# Designing a minibinder against a UAS domain-containing protein from Mesangiospermae

Target sequence: MGHLTRAKLEASSLDKWLLINLQSTEEFSSHMLNRDTWANEAVAQTIRSNFIFWQVYQDTGEGRKVCTYYHLVSVPAILLIDPITGQKMRGWSGMVYPDSLLEDLMPYLEKGPKEHHAAQPQKRPRKVDQETSMVRQ

Starting binder: NVSEETKEMIREIIEDVFEEIGDSELFYKNYPTVYRNLLQFALKLQGSNLTEEELREELTPFADDSIAMMEEREEEIEEEEEEEEQ

Predicted structure:
Amino acid sequence: MGHLTRAKLEASSLDKWLLINLQSTEEFSSHMLNRDTWANEAVAQTIRSNFIFWQVYQDTGEGRKVCTYYHLVSVPAILLIDPITGQKMRGWSGMVYPDSLLEDLMPYLEKGPKEHHAAQPQKRPRKVDQETSMVRQ
Amino acid sequence: NVSEETKEMIREIIEDVFEEIGDSELFYKNYPTVYRNLLQFALKLQGSNLTEEELREELTPFADDSIAMMEEREEEIEEEEEEEEQ
Repeated sequence: MGHLTRAKLEASSLDKWLLINLQSTEEFSSHMLNRDTWANEAVAQTIRSNFIFWQVYQDTGEGRKVCTYYHLVSVPAILLIDPITGQKMRGWSGMVYPDSLLEDLMPYLEKGPKEHHAAQPQKRPRKVDQETSMVRQ
Repeated sequence: NVSEETKEMIREIIEDVFEEIGDSELFYKNYPTVYRNLLQFALKLQGSNLTEEELREELTPFADDSIAMMEEREEEIEEEEEEEEQ
């Protein structure tokens, strides 16, 4: 079982969004994120309490899978992932400072992935609502 | 272009960090990459008009971070290789 799959299963079982830090040992912005953003106490506490955080390097097998699947064009990247569907809910590229990141994460602190899905409009045309509004196979 | 004074500062920073770690195998494996990273970071910081003391303060955490990141990356690669081999 790959690391991305394990991270998604953990996030899904705990009803938390998955936050991915895709980084490079050679990118200055990756090091700035580590020093200023990930080490910031408010950021660290917010992430620890509300998200599943997964770090991955761009040139590992798992990192390449993330880059390919999400069509990433630059590193570092921060991804907010719906662990149920794998959908990217939000992304950031390059350096993101603590206050900006916390502000951007705020909408996701109130509702977990399950509640978000319950509120989502259905993709296909809606019939008169009985029991057919959302049917899984 | 990085001055010879800045290069000596970088060497001192790296040597101090590895001395605190006390792991000579890690030192030999990672020194060239950490040195290259700090050279690149110093070049990027030259436009900020930092004093030499300010530059040292900026670069020191990056030496620690470079080592930590390379250890984490190596562990991830090893785990992937073990999983492929069963």

All structures and changes in binding described here are computed predictions, not experimental observations.

## Around the target's F28 and E26

The first design makes the edit F62M in the binder's third helix, where the phenylalanine rests against the target's F28, H31, M32 and R35. The modelled interaction gets weaker. Methionine only grazes H31 and R35, and new contacts from binder E76 to target V56 and Y57 do not compensate. A flexible chain probably fills this site less well than a flat ring.

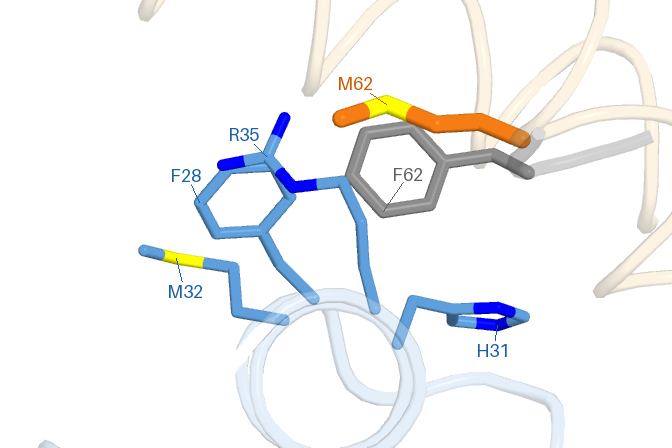
F62M beside target F28, H31, M32 and R35, with the old side chain gray, the new one orange and target residues blue. In every panel, a dashed line is a polar contact in that particular model; the text goes by what most predictions agree on, which may be fewer bonds.

F62L replaces the same ring with a branched hydrophobic side chain. The predicted loss is large. Leucine reaches target H31 and M32 but misses F28 and R35, which suggests that hydrophobicity without the ring's breadth is not enough.

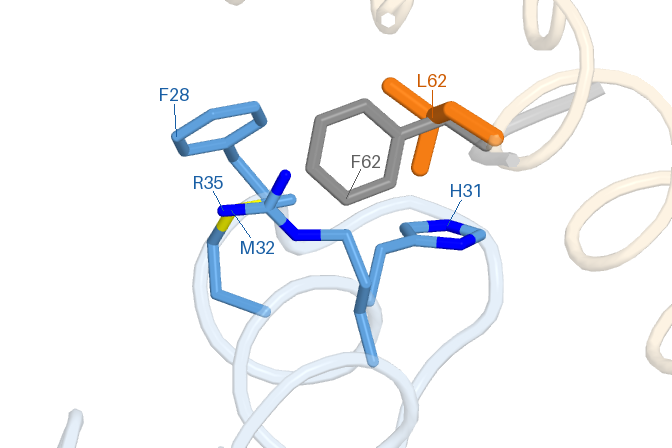
F62L with target F28, H31, M32 and R35.

In the binder's second helix, R36L replaces an arginine that forms a salt bridge with target E26. This design ranks lower than the start. Leucine finds no lasting partner on the target, so the lost charge pair is the likely cost.

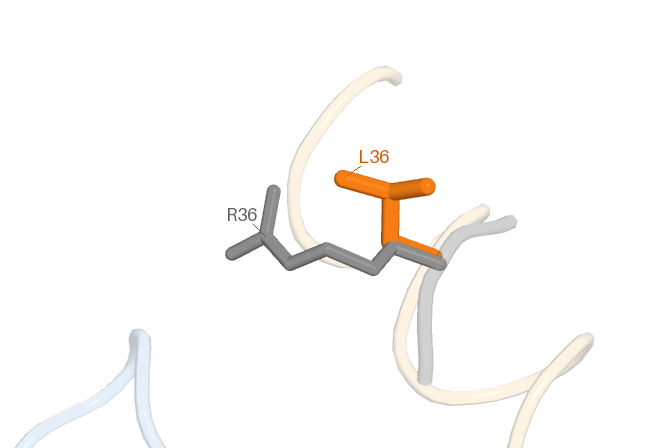
R36L, with the old binder laid onto the new pose.

F62Y adds a hydroxyl to the ring lying against target F28, H31, M32 and R35. The modelled interface deteriorates sharply. Tyrosine keeps F28 and H31 but loses the other two, perhaps because the ring must shift to accommodate its polar tip.

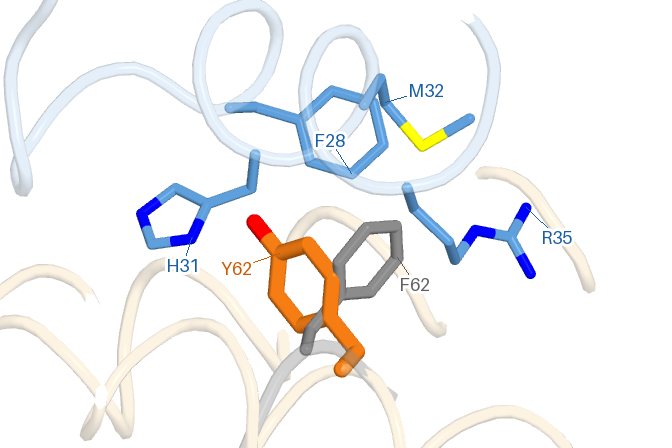
F62Y with target F28, H31, M32 and R35.

## Around the target's T25, Y57 and N-terminus

Binder M69 lies among target Q23, T25, H31 and Y57, with a backbone hydrogen bond to Y57. The edit M69Q is computed to be unfavorable. Glutamine instead contacts and hydrogen-bonds to target N34, while binder N37, E58 and F62 lose their links to T25, R35 and M32, respectively. Methionine's nonpolar chain seems to seat the helix in a way an amide cannot.

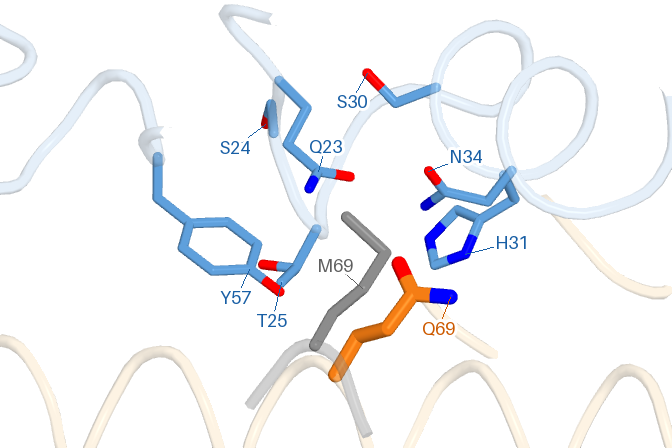
M69Q with target Q23, T25, H31, N34 and Y57.

E79D shortens a binder glutamate that only brushes target H3. The ranking is essentially unchanged, and the start remains the best design so far. Aspartate makes no steady contact, but there was probably little to lose.

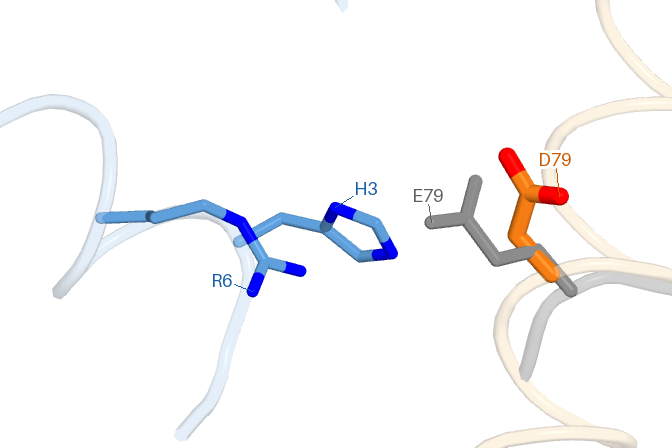
E79D near target H3 and R6.

Binder N37 hydrogen-bonds to the backbone of target T25, and N37D turns its amide into an acid. The modelled interaction gets much weaker. Aspartate lies against target F28, the hydrogen bond is gone, and binder R36 loses its salt bridge to E26. A negative charge is plausibly unwelcome between an aromatic ring and the target's acidic E26 and E27.

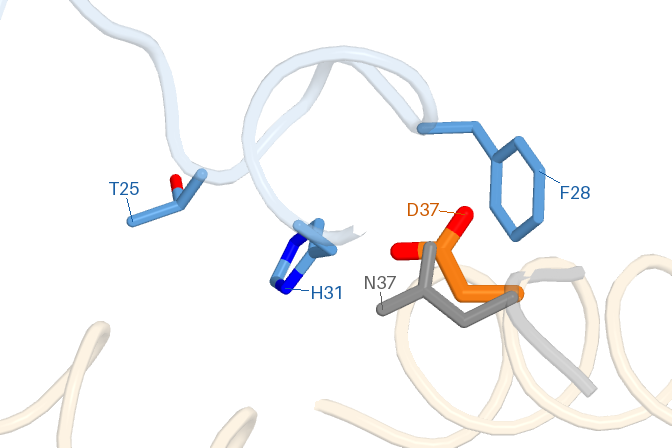
N37D with target T25, F28 and H31, the old binder laid onto the new pose.

M70E puts an acid in place of a binder methionine that leans on target T25. This design ranks far lower. It cannot be placed on the target reliably, so there are no contacts to read, though covering T25 with a charged group may be costly.

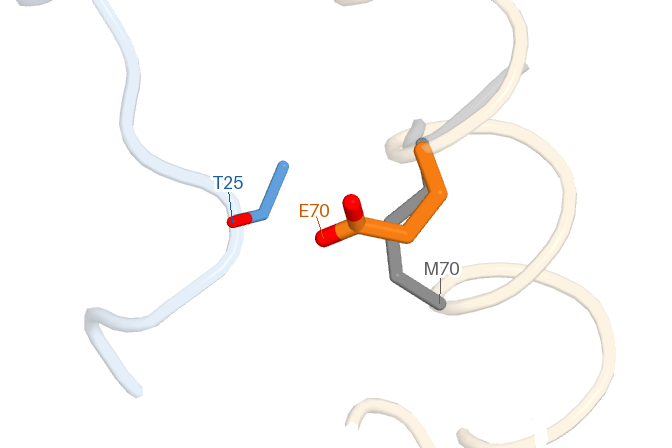
M70E beside target T25, the variant laid onto the earlier pose.

Binder E72 hydrogen-bonds to target Q55 and Y57 and also lies against Y57. Shortening it with E72D brings a predicted gain, and the edit is carried forward in the best design so far. Aspartate keeps both interactions with Y57 and gives up Q55. The contacts alone do not explain the gain, although a shorter chain may lose less freedom on binding.

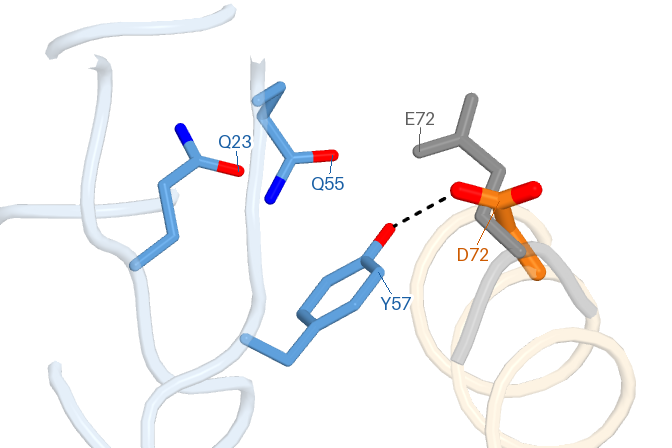
E72D with target Q23, Q55 and Y57.

## The F28 and H31 surface

On the E72D background, F62Q substitutes an amide for the binder ring that contacts target F28, H31, M32 and R35. The edit is computed to be strongly unfavorable. No reliable binding arrangement emerges, consistent with a site that needs a broad nonpolar face.

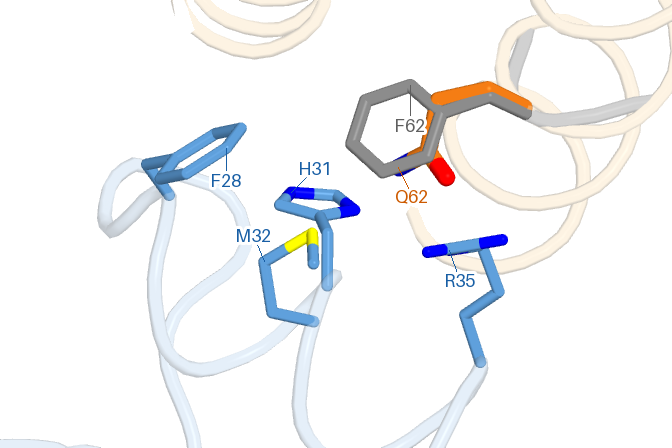
F62Q with target F28, H31, M32 and R35, the variant laid onto the earlier pose.

In the best design so far, binder N37 sits against target F28. With N37L, the modelled interface improves, and the best design so far now carries N37L/E72D. Leucine contacts H31 as well as F28. Taken with the aspartate result, this suggests that the position is better used to cover those rings with hydrocarbon than to present a polar group.

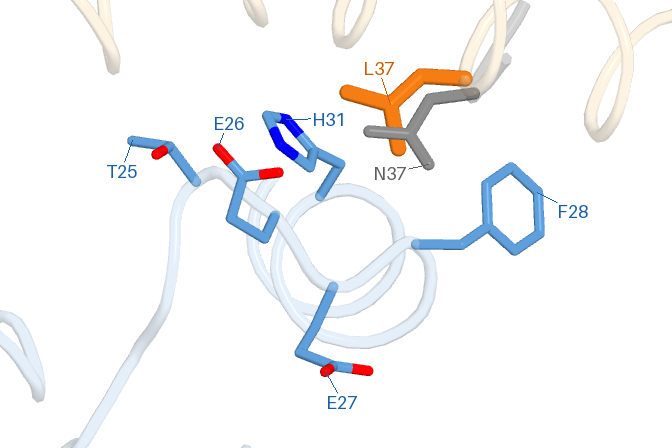
N37L with target T25, E26, E27, F28 and H31.

## From T25 toward the target's Y57 strand

M70I puts a branched side chain where the binder's methionine meets target T25. The ranking hardly moves, and methionine stays. Isoleucine makes the same contact, so the exact shape seems to matter little here.

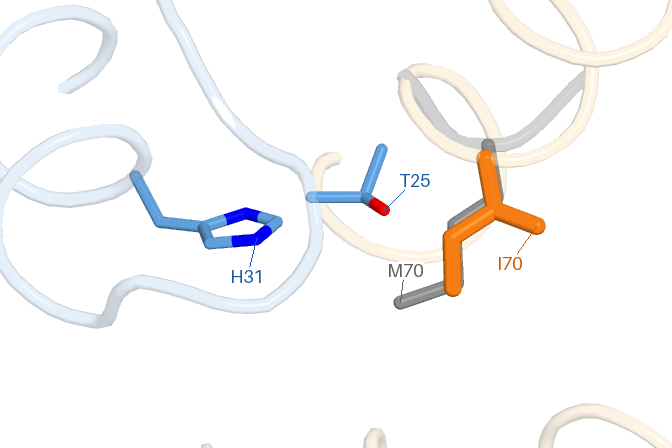
M70I with target T25 and H31.

E76F replaces a binder glutamate resting on target Y57 with an aromatic ring. The modelled interaction is about as strong as before, and the edit is not kept. Phenylalanine reaches target H3, V56, Y57, T60 and E62, and binder E80 gains a contact with E62. The benefit of this wider footprint may be offset by covering polar groups.

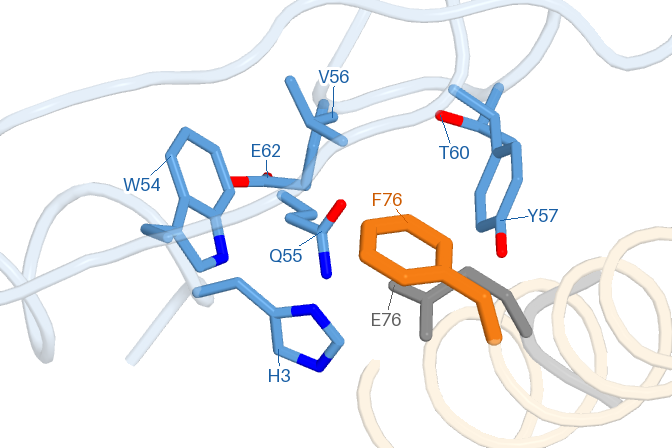
E76F with target H3, V56, Y57, T60 and E62.

## The binder's second and third helices

F27S changes a residue in the binder's second helix that has no steady contact with the target. The result is a large predicted loss. Serine makes no such contact either, but the binder shifts on the target and M69 loses its backbone hydrogen bond to target Y57. F27 probably supports the binder's own fold, positioning the interface indirectly.

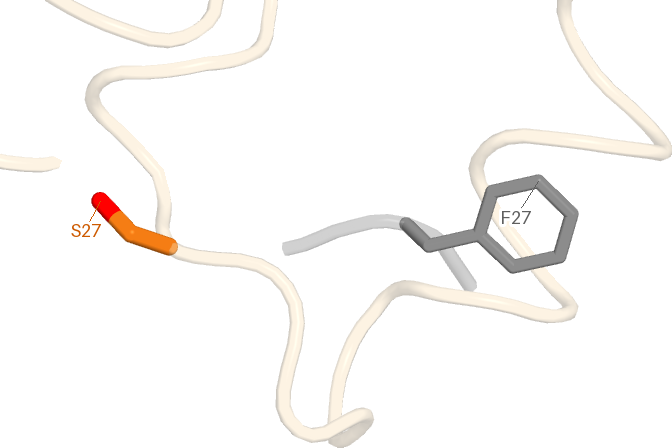
F27S, with the old binder laid onto the new pose.

M70F offers target T25 a ring in place of the binder's methionine. The design ranks about level with the best design so far and is set aside. Phenylalanine keeps the T25 contact, although binder R36 loses its salt bridge to E26. With isoleucine and glutamate for comparison, nonpolar character appears to count for more than size.

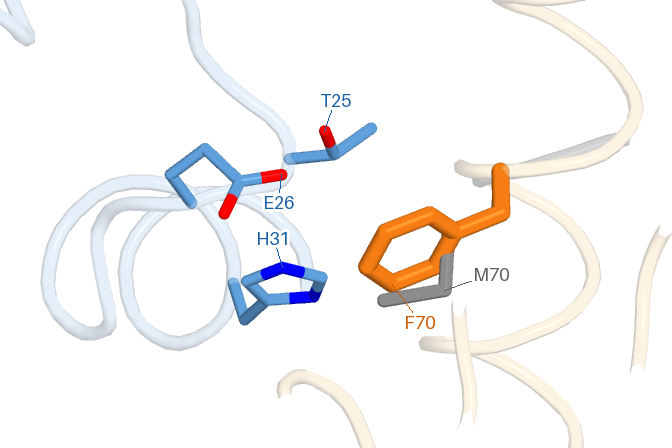
M70F with target T25, E26 and H31.

E58F replaces the binder glutamate that forms a salt bridge with target R35. The modelled interface deteriorates badly. The ring scarcely reaches R35, binder T33 and R36 lose hydrogen bonds to E26, and binder F41 loses M32. New contacts from binder F62 to M32 and E79 to H3 do not make up for this. The charge pair likely helps hold both helices in register.

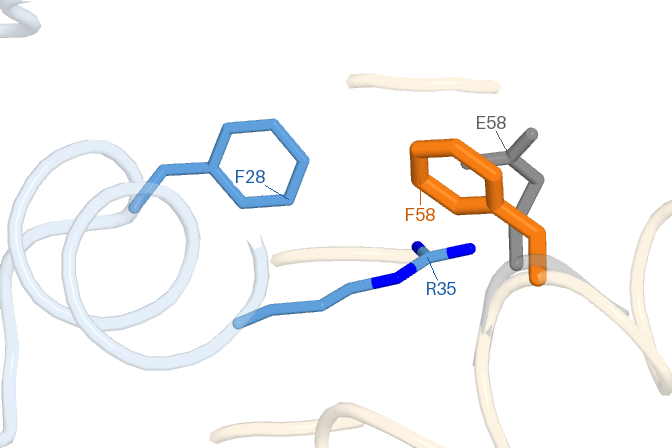
E58F with target F28 and R35, the old binder laid onto the new pose.

Binder F41 contacts target F28, M32 and R35, and F41H gives it a smaller, more polar ring. The modelled interaction becomes far weaker. Its placement on the target is too uncertain to interpret, but histidine is presumably a poor match for the nonpolar F28 and M32.

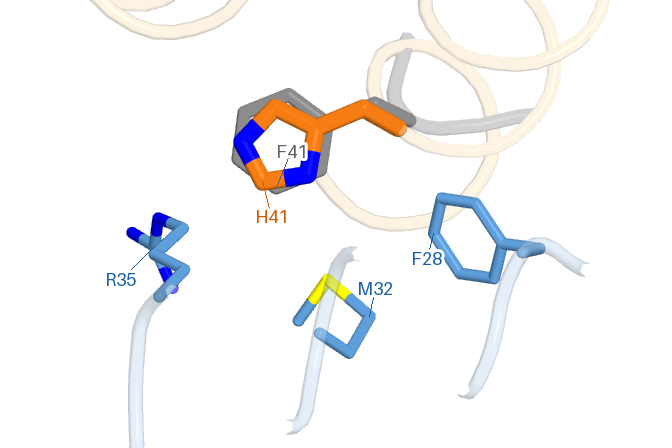
F41H with target F28, M32 and R35, the variant laid onto the earlier pose.

F62P puts proline into the binder's third helix, where the ring now contacts target F28, H31 and R35. This design ranks far lower, and no dependable complex is predicted. Proline removes the aromatic surface and probably also distorts the helix, since it cannot donate a backbone hydrogen bond.

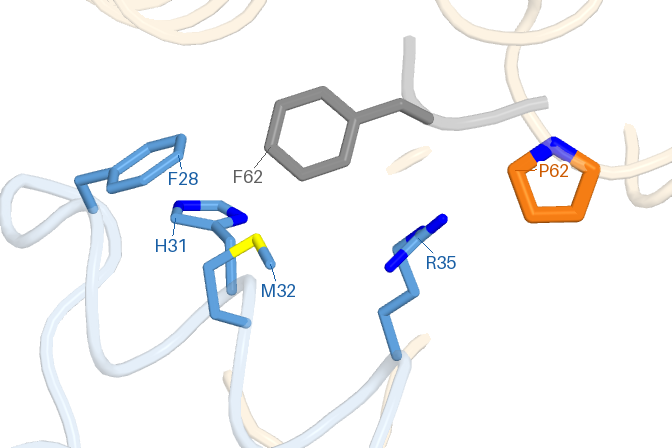
F62P with target F28, H31, M32 and R35, the variant laid onto the earlier pose.

## What this target wants

The best design overall carries N37L/E72D. It ranks far higher than the start, and its interface is predicted with confidence.

Final binder: NVSEETKEMIREIIEDVFEEIGDSELFYKNYPTVYRLLLQFALKLQGSNLTEEELREELTPFADDSIAMMEDREEEIEEEEEEEEQ

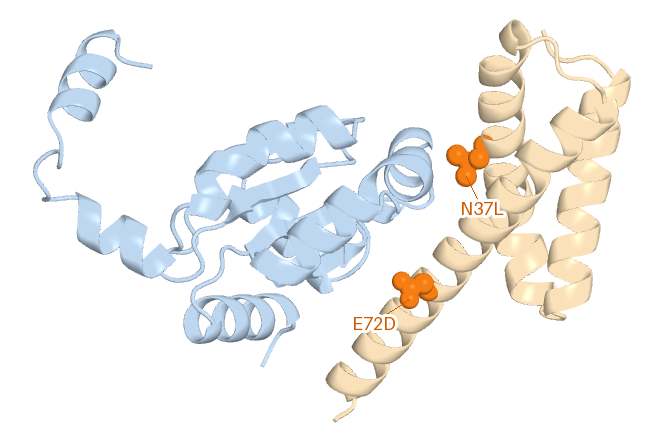
The final complex, with the target pale blue, the binder pale orange and the changed side chains as orange spheres.

The predictions favor a nonpolar cluster over the target's F28, H31 and M32, formed by binder L37, F41 and F62. Position 62 is exacting, with phenylalanine preferred to all five replacements tried, even tyrosine. Beside this cluster, they favor methionine at 69 among target Q23, T25, H31 and Y57, and a nonpolar side chain at 70 against T25, where methionine, isoleucine and phenylalanine fare alike.

Around these contacts, the predictions favor binder R36 paired with target E26, binder E58 paired with target R35, and aspartate over glutamate at 72 against Y57. Binder R73 and E80 extend the modelled interface to target D59 through E62, though neither is tested, while the edits at 76 and 79 make little difference.

The changes predicted to be worth avoiding are acids at binder positions 37 and 70, polar replacements at 41, 62 and 69, hydrophobic replacements at 36 and 58, and trimming F27 to serine, even though it makes no steady contact with the target.